Side-chain changes in a minibinder for a Yersinia tail fiber assembly protein

The target is the putative tail fiber assembly protein p37 of Yersinia.

Target sequence: MKALFSPKLITFIPENMVVDGSYSHNITDSLIAVTDEELATYWRQNSPDGKTLGVVDGRPIWVNLPLPLHEELVLGSSTKKSQLKADADSEIDWRQDAVDAEEANKKEISALAAWRKYRIALMRIDVSHMPITWPIKPE

Starting binder sequence: MKYKLESIYEYPYGRTVEVIAKDKDGNRYYVLYDYKGDVIAELFPNGKADKKIAEEIVELAKKQ

Predicted complex (target, then binder):
Amino acid sequence: MKALFSPKLITFIPENMVVDGSYSHNITDSLIAVTDEELATYWRQNSPDGKTLGVVDGRPIWVNLPLPLHEELVLGSSTKKSQLKADADSEIDWRQDAVDAEEANKKEISALAAWRKYRIALMRIDVSHMPITWPIKPE
Amino acid sequence: MKYKLESIYEYPYGRTVEVIAKDKDGNRYYVLYDYKGDVIAELFPNGKADKKIAEEIVELAKKQ
């Protein structure tokens, strides 16, 4: 799968979505072709520690995050992660109580497993590595 | 439920969020929005932009 790079937005847009989609002219005018090496290095890849996707000479490249903005972004993402963990803890805790009391039904057992998988994925997130892939909450 | 979220990629440095959602038929919807909630880009199955659909997907993502 291929993607085009937007230096204006500092992001990659999947190529099949560009052909089939309607974007503003500012986005489509700024999209550039990138090499296979650039795709493998930068598209939806975890950045090295303390770096983020940037632009140098119109090309994607890992850049150092400017301080104090980096610290502010990490704090904000860390706060979001803590809030999501609290949600997951709440959904897990009462379902675990039901299991412990031998009163859980099949839906509660299944949801407990799903929320535990969600919480594991969430806790493995390193909020200092951007972009952040947030797991999707169970229904 | 018209749309299910498939993935959320957050780009804090660029202050944007990329969302992919699916409808009941499995068609994919791409939305890029900023931290103000404004839609920057959208890519839908029929190639046609639709503000109502994009805003609905943004609201689903914000509820995560």

Every structure and binding outcome described here comes from computation, not experiment.

The first candidate has serine in place of Glu10 and tyrosine in place of Phe44. Binder Glu10 forms a salt bridge with target Lys80, a hydrogen bond to Trp134 and a backbone pairing with Ile132; binder Phe44 has no lasting partner. The result is a predicted loss, with no reliable binding geometry. The starting binder remains the parent sequence, the best so far and the basis for comparison.

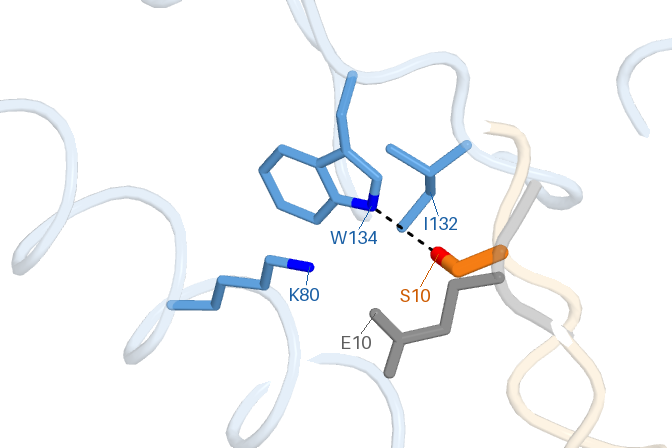
Serine in place of Glu10 near target Lys80, Ile132 and Trp134, with the old side chain gray, the new orange and target residues blue. In every panel, a dashed line is a polar contact in that particular model; the text goes by what most predictions agree on, which may be fewer bonds.

Next, tyrosine in place of Glu10 accompanies phenylalanine in place of Leu43, which rests against target Met17, Val18, Asp20 and Tyr23. The calculation disfavors the pair and cannot place the binder with confidence. Either the lost charge or the added bulk could be responsible.

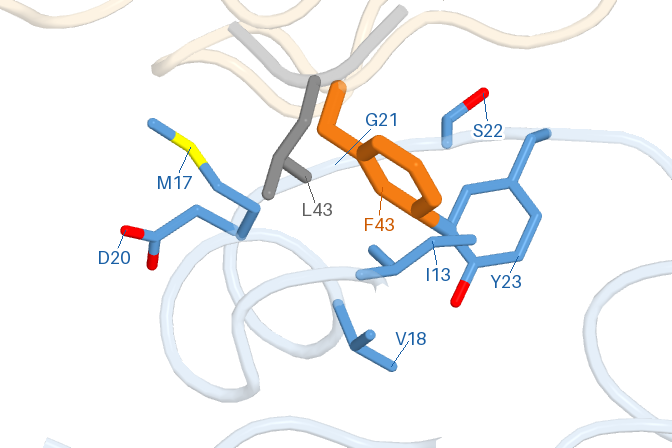
Phenylalanine in place of Leu43, near target Met17, Val18 and Tyr23.

Histidine in place of Glu10 and asparagine in place of Glu18 alter the salt-bridge partners of target Lys80 and Arg44, respectively. Predicted binding is weaker and the geometry uncertain, plausibly because neither replacement supplies a negative charge.

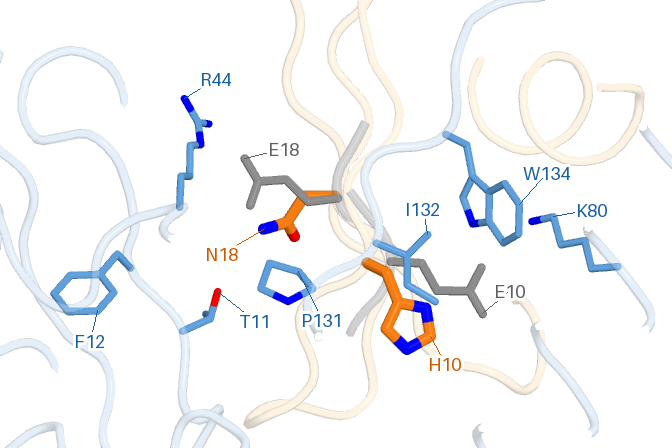
Histidine in place of Glu10 and asparagine in place of Glu18, overlaid on the parent pose near target Lys80 and Arg44.

Phenylalanine in place of Asn46 changes a loop residue with no persistent target contact. The prediction is essentially unchanged, and the change is not kept. The new residue pairs with target Ser22 through its backbone, which needs no aromatic ring, while binder Tyr13 loses touch with target Leu69.

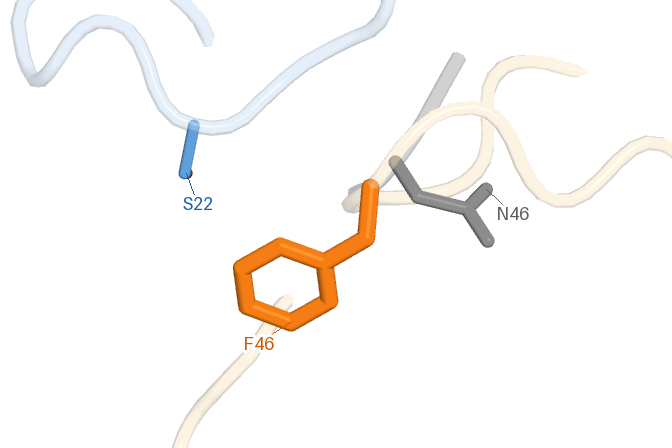
Phenylalanine in place of Asn46 beside target Ser22, with the parent overlaid on the new pose.

Arginine in place of Glu10 and proline in place of Leu43 revisit the contacts with target Lys80 and the Met17 patch. A predicted loss follows, without a dependable pose. Arginine may repel the lysine, and proline may disrupt the binder's fourth strand.

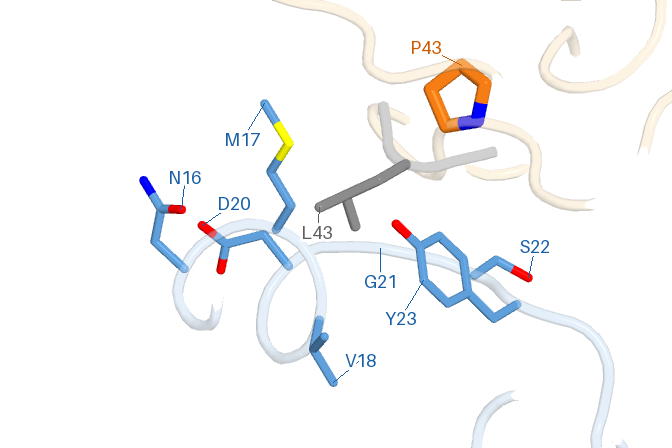
Proline in place of Leu43, overlaid on the parent pose near target Met17, Val18 and Tyr23.

Isoleucine in place of Tyr9 changes a first-strand residue lying against target Arg44 and Thr133. The predicted gain is large, and this candidate becomes the parent sequence. Isoleucine keeps both contacts and adds target Pro131. A wholly nonpolar side chain probably suits this site better than one carrying a hydroxyl.

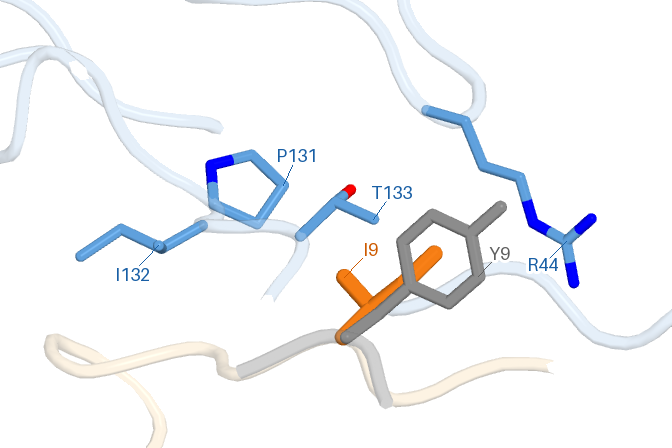
Isoleucine in place of Tyr9, among target Arg44, Pro131 and Thr133.

Tryptophan in place of Thr16 comes with histidine in place of Ile40. The threonine has no regular partner, and the isoleucine only grazes target Leu9. Predicted binding is much weaker. Tryptophan lies against Leu9 and hydrogen-bonds to its backbone, histidine brushes target Leu9 and Asn26, and further contacts appear elsewhere, so the contacts do not explain the loss.

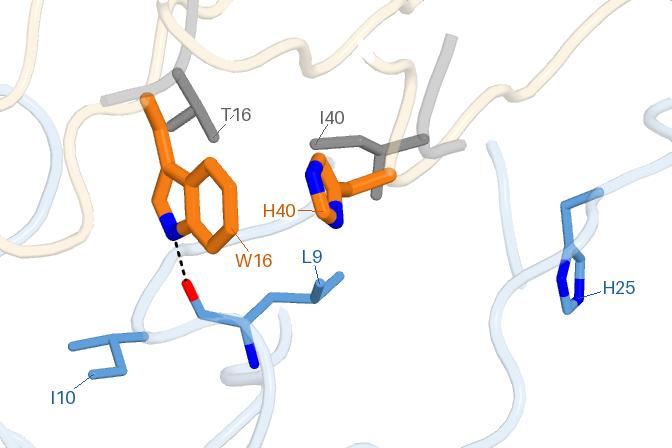
Tryptophan in place of Thr16 and histidine in place of Ile40, with target Leu9, Ile10 and His25.

Another candidate has glutamine in place of Gly14, a loop residue without a steady contact, and glutamate in place of Arg28, which leans on target Met17. It is favored by the calculation, and both changes enter the parent sequence. Glutamine meets target Ile10 and hydrogen-bonds to its backbone, glutamate only skims target Met17 and Tyr23, and binder Leu43 gains target Ile13. The new loop contact may help, but neither change is tested alone.

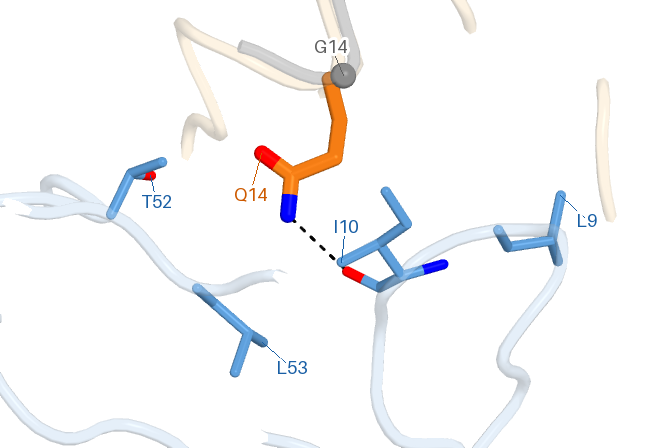
Glutamine in place of Gly14, near target Ile10, Thr52 and Leu53.

Phenylalanine in place of Ile9 returns a ring to the site on target Arg44, Pro131 and Thr133. Predicted binding holds about level, and isoleucine stays. The ring misses Pro131, while binder Leu32 and Leu43 pick up target Thr11 and Val18, respectively. This suggests that tyrosine's drawback is its hydroxyl more than its size.

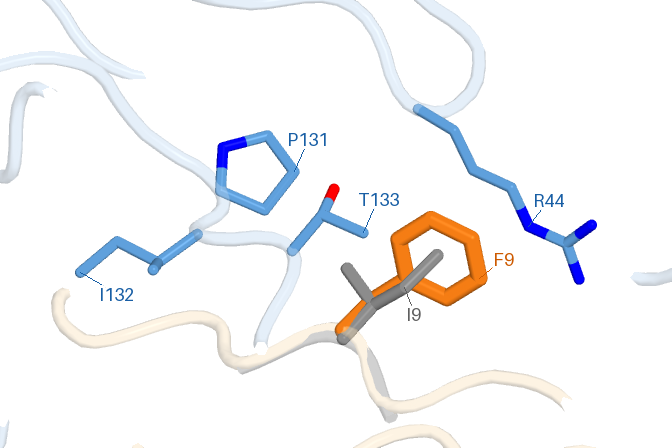
Phenylalanine in place of Ile9, among target Arg44, Pro131 and Thr133.

Aspartate in place of Ala41 alters a fourth-strand residue touching target Ile27. The outcome is a predicted loss. Aspartate keeps that contact and reaches target Leu9, but a carboxylate between two hydrocarbon side chains probably sheds water without compensation.

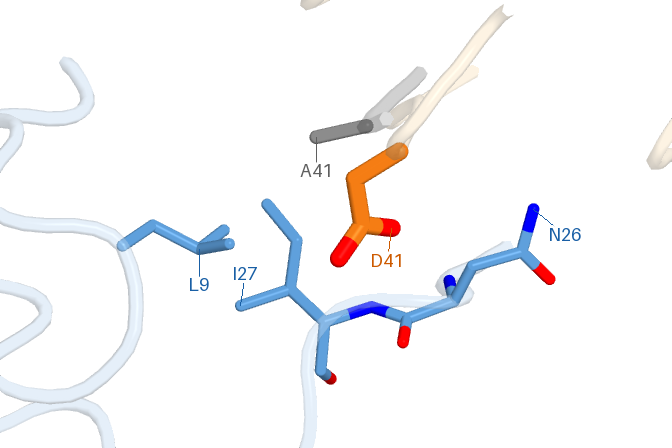
Aspartate in place of Ala41, near target Leu9, Asn26 and Ile27.

Valine in place of Ile9 is combined with glutamine in place of Tyr30, whose ring covers target Ile13, Pro14 and Met17 from the third strand. The calculation disfavors this candidate. The binder shifts, valine loses target Arg44, and glutamine retains only Met17. Reduced nonpolar coverage at either site could account for the result.

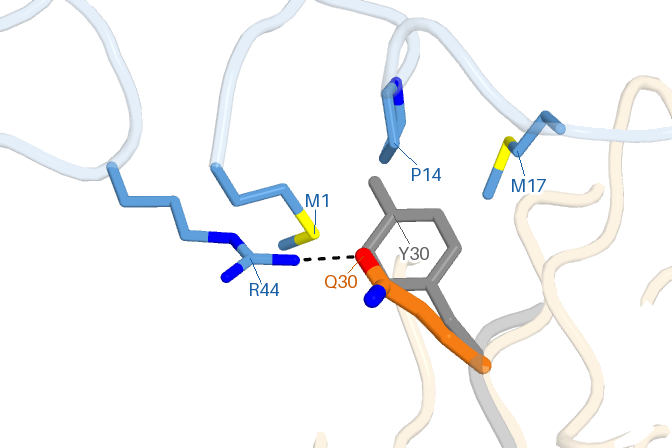
Glutamine in place of Tyr30 near target Pro14 and Met17, with the parent overlaid on the new pose.

Arginine in place of Leu5 comes with serine in place of Glu42. The leucine contacts target Ile136; the glutamate lies against target Asn26 and pairs with its backbone. Predicted binding weakens sharply, and no trustworthy pose emerges. A charge beside Ile136 may be costly, as may a smaller side chain beside Asn26.

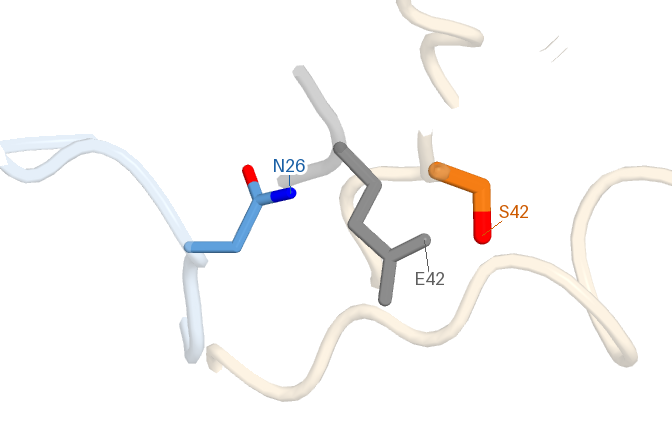
Serine in place of Glu42, overlaid on the parent pose beside target Asn26.

Glutamate in place of Leu43 changes a residue now nestled among target Ile13, Met17, His25 and Ile27. This brings a predicted loss. Glutamate touches only target Asn16 and Met17, while binder Tyr30 and Ala41 lose target Ile13 and Ile27, respectively. The largely nonpolar patch appears to accommodate charge poorly.

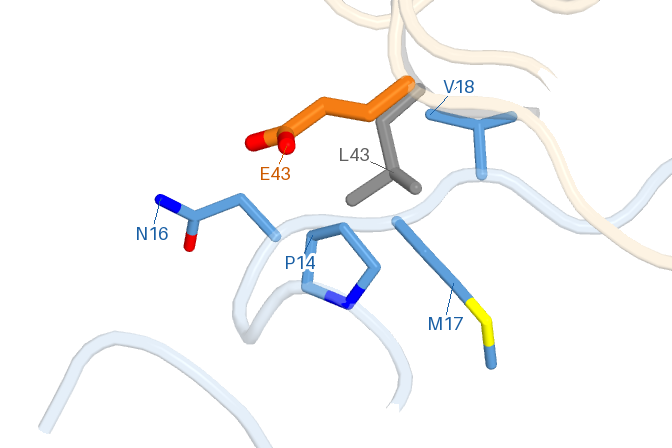
Glutamate in place of Leu43 near target Asn16 and Met17, with the parent overlaid on the new pose.

Glycine in place of Tyr13 removes a loop side chain that meets target Thr52, Leu65, Leu69 and Leu73. The calculation is roughly indifferent, and the parent sequence stands. Glycine makes only glancing contacts, but binder Gln14 gains a hydrogen bond to the backbone of target Leu53, and binder Glu28 and Leu32 engage target Tyr23 and Leu9. These additions may offset the missing ring.

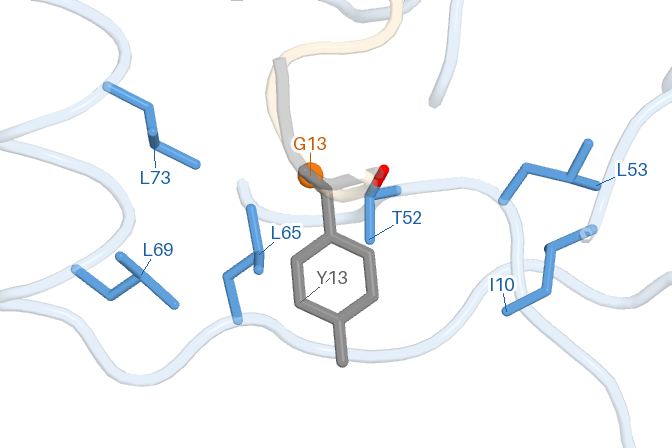
Glycine in place of Tyr13, near target Thr52, Leu65, Leu69 and Leu73.

Aspartate in place of Glu42 and isoleucine in place of Leu43 alter neighbors facing target Asn26 and the Ile13 patch. Predicted binding is about the same, and neither is adopted. Aspartate preserves the backbone hydrogen bonds to Asn26, and isoleucine trades target Ile13 for Tyr23, perhaps leaving the strand similarly anchored.

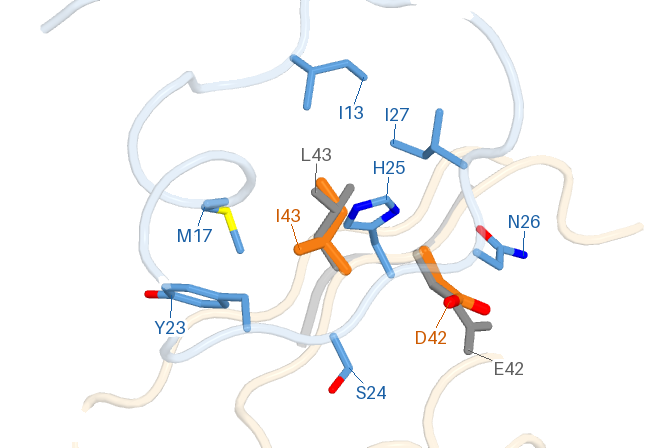
Aspartate in place of Glu42 and isoleucine in place of Leu43, with target Ile13, Tyr23 and Asn26.

Isoleucine in place of Leu43 then appears alone, where leucine touches target Ile13, Met17, His25 and Ile27. It is disfavored by the calculation. Ile13 is again exchanged for target Tyr23, so leucine's shape may fit better. Aspartate at binder position 42 may compensate in the preceding pair, though the contacts do not show how.

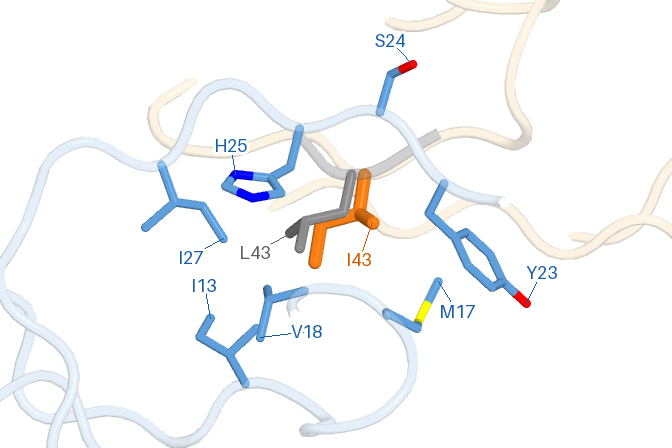
Isoleucine in place of Leu43, among target Ile13, Met17, Tyr23 and Ile27.

Aspartate in place of Ile9 and glutamate in place of Tyr13 change the residues facing target Arg44, Pro131 and Thr133 and the leucines around target Leu69. The predicted loss is large, and the pose is unresolved. Since glycine is tolerated at binder position 13, charge at one or both sites is a likelier cause than loss of the ring.

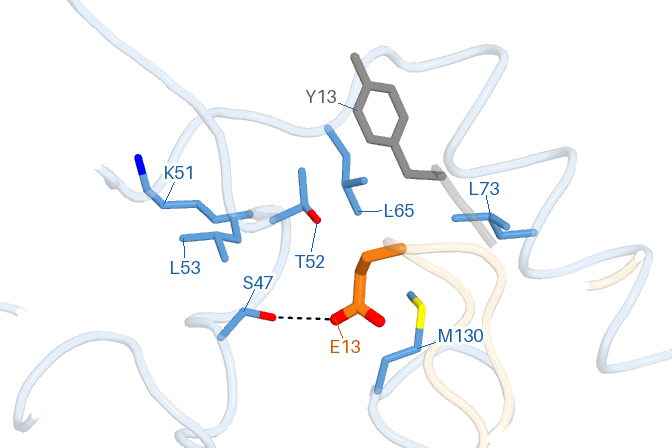
Glutamate in place of Tyr13, near target Thr52, Leu65 and Leu73.

Phenylalanine in place of Glu42 alters the backbone partner of target Asn26. Predicted binding is weaker. The bonds to Asn26 disappear, phenylalanine scarcely reaches target Ser22, and binder Leu43 loses target Ile13, suggesting that the ring unseats the strand.

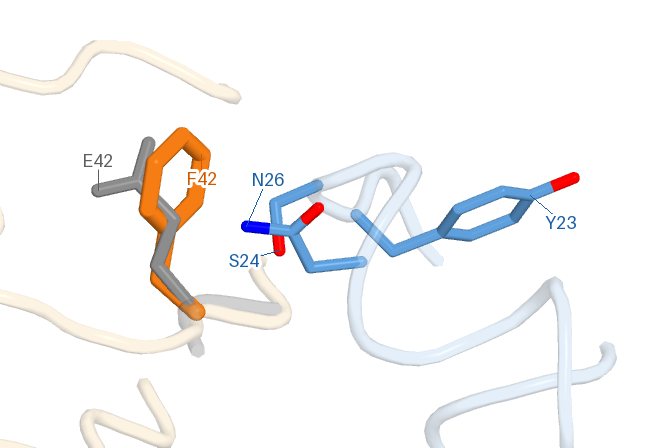
Phenylalanine in place of Glu42, near target Tyr23, Ser24 and Asn26.

The best candidate overall carries isoleucine in place of Tyr9, glutamine in place of Gly14 and glutamate in place of Arg28. Its interface is confidently modelled, and its predicted gain over the starting binder is large.

Final binder sequence: MKYKLESIIEYPYQRTVEVIAKDKDGNEYYVLYDYKGDVIAELFPNGKADKKIAEEIVELAKKQ

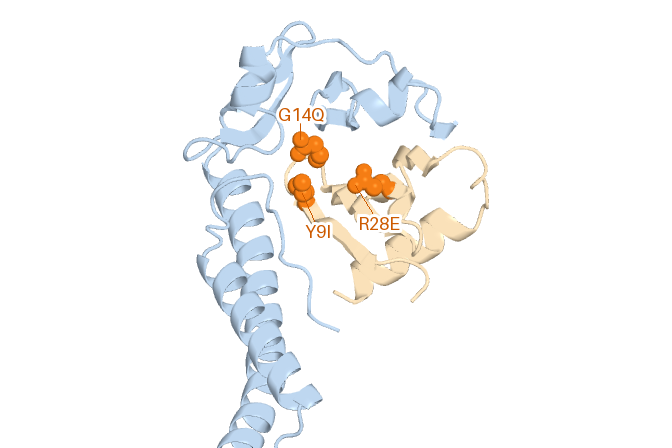
The final complex, with the target pale blue, the binder pale orange and the changed side chains as orange spheres.

The predictions favor a binder that pairs backbones with two stretches of this target: binder positions 8 and 10 with target Trp134 and Ile132, and positions 42, 44 and 46 with target Asn26, Ser24 and Ser22. Around these, they favor nonpolar binder side chains: isoleucine or phenylalanine at 9, alanine at 41 and leucine at 43. Evidence from paired changes, which is less decisive, supports binder Leu5 and Tyr30 against nonpolar surfaces, Glu10 and Glu18 opposite target Lys80 and Arg44, and binder Gln14 together with Glu28. Binder Tyr13 is replaceable despite its broad contact. The calculation argues against tyrosine at binder position 9, a bulky ring at 42, and negative charge at 41 or 43.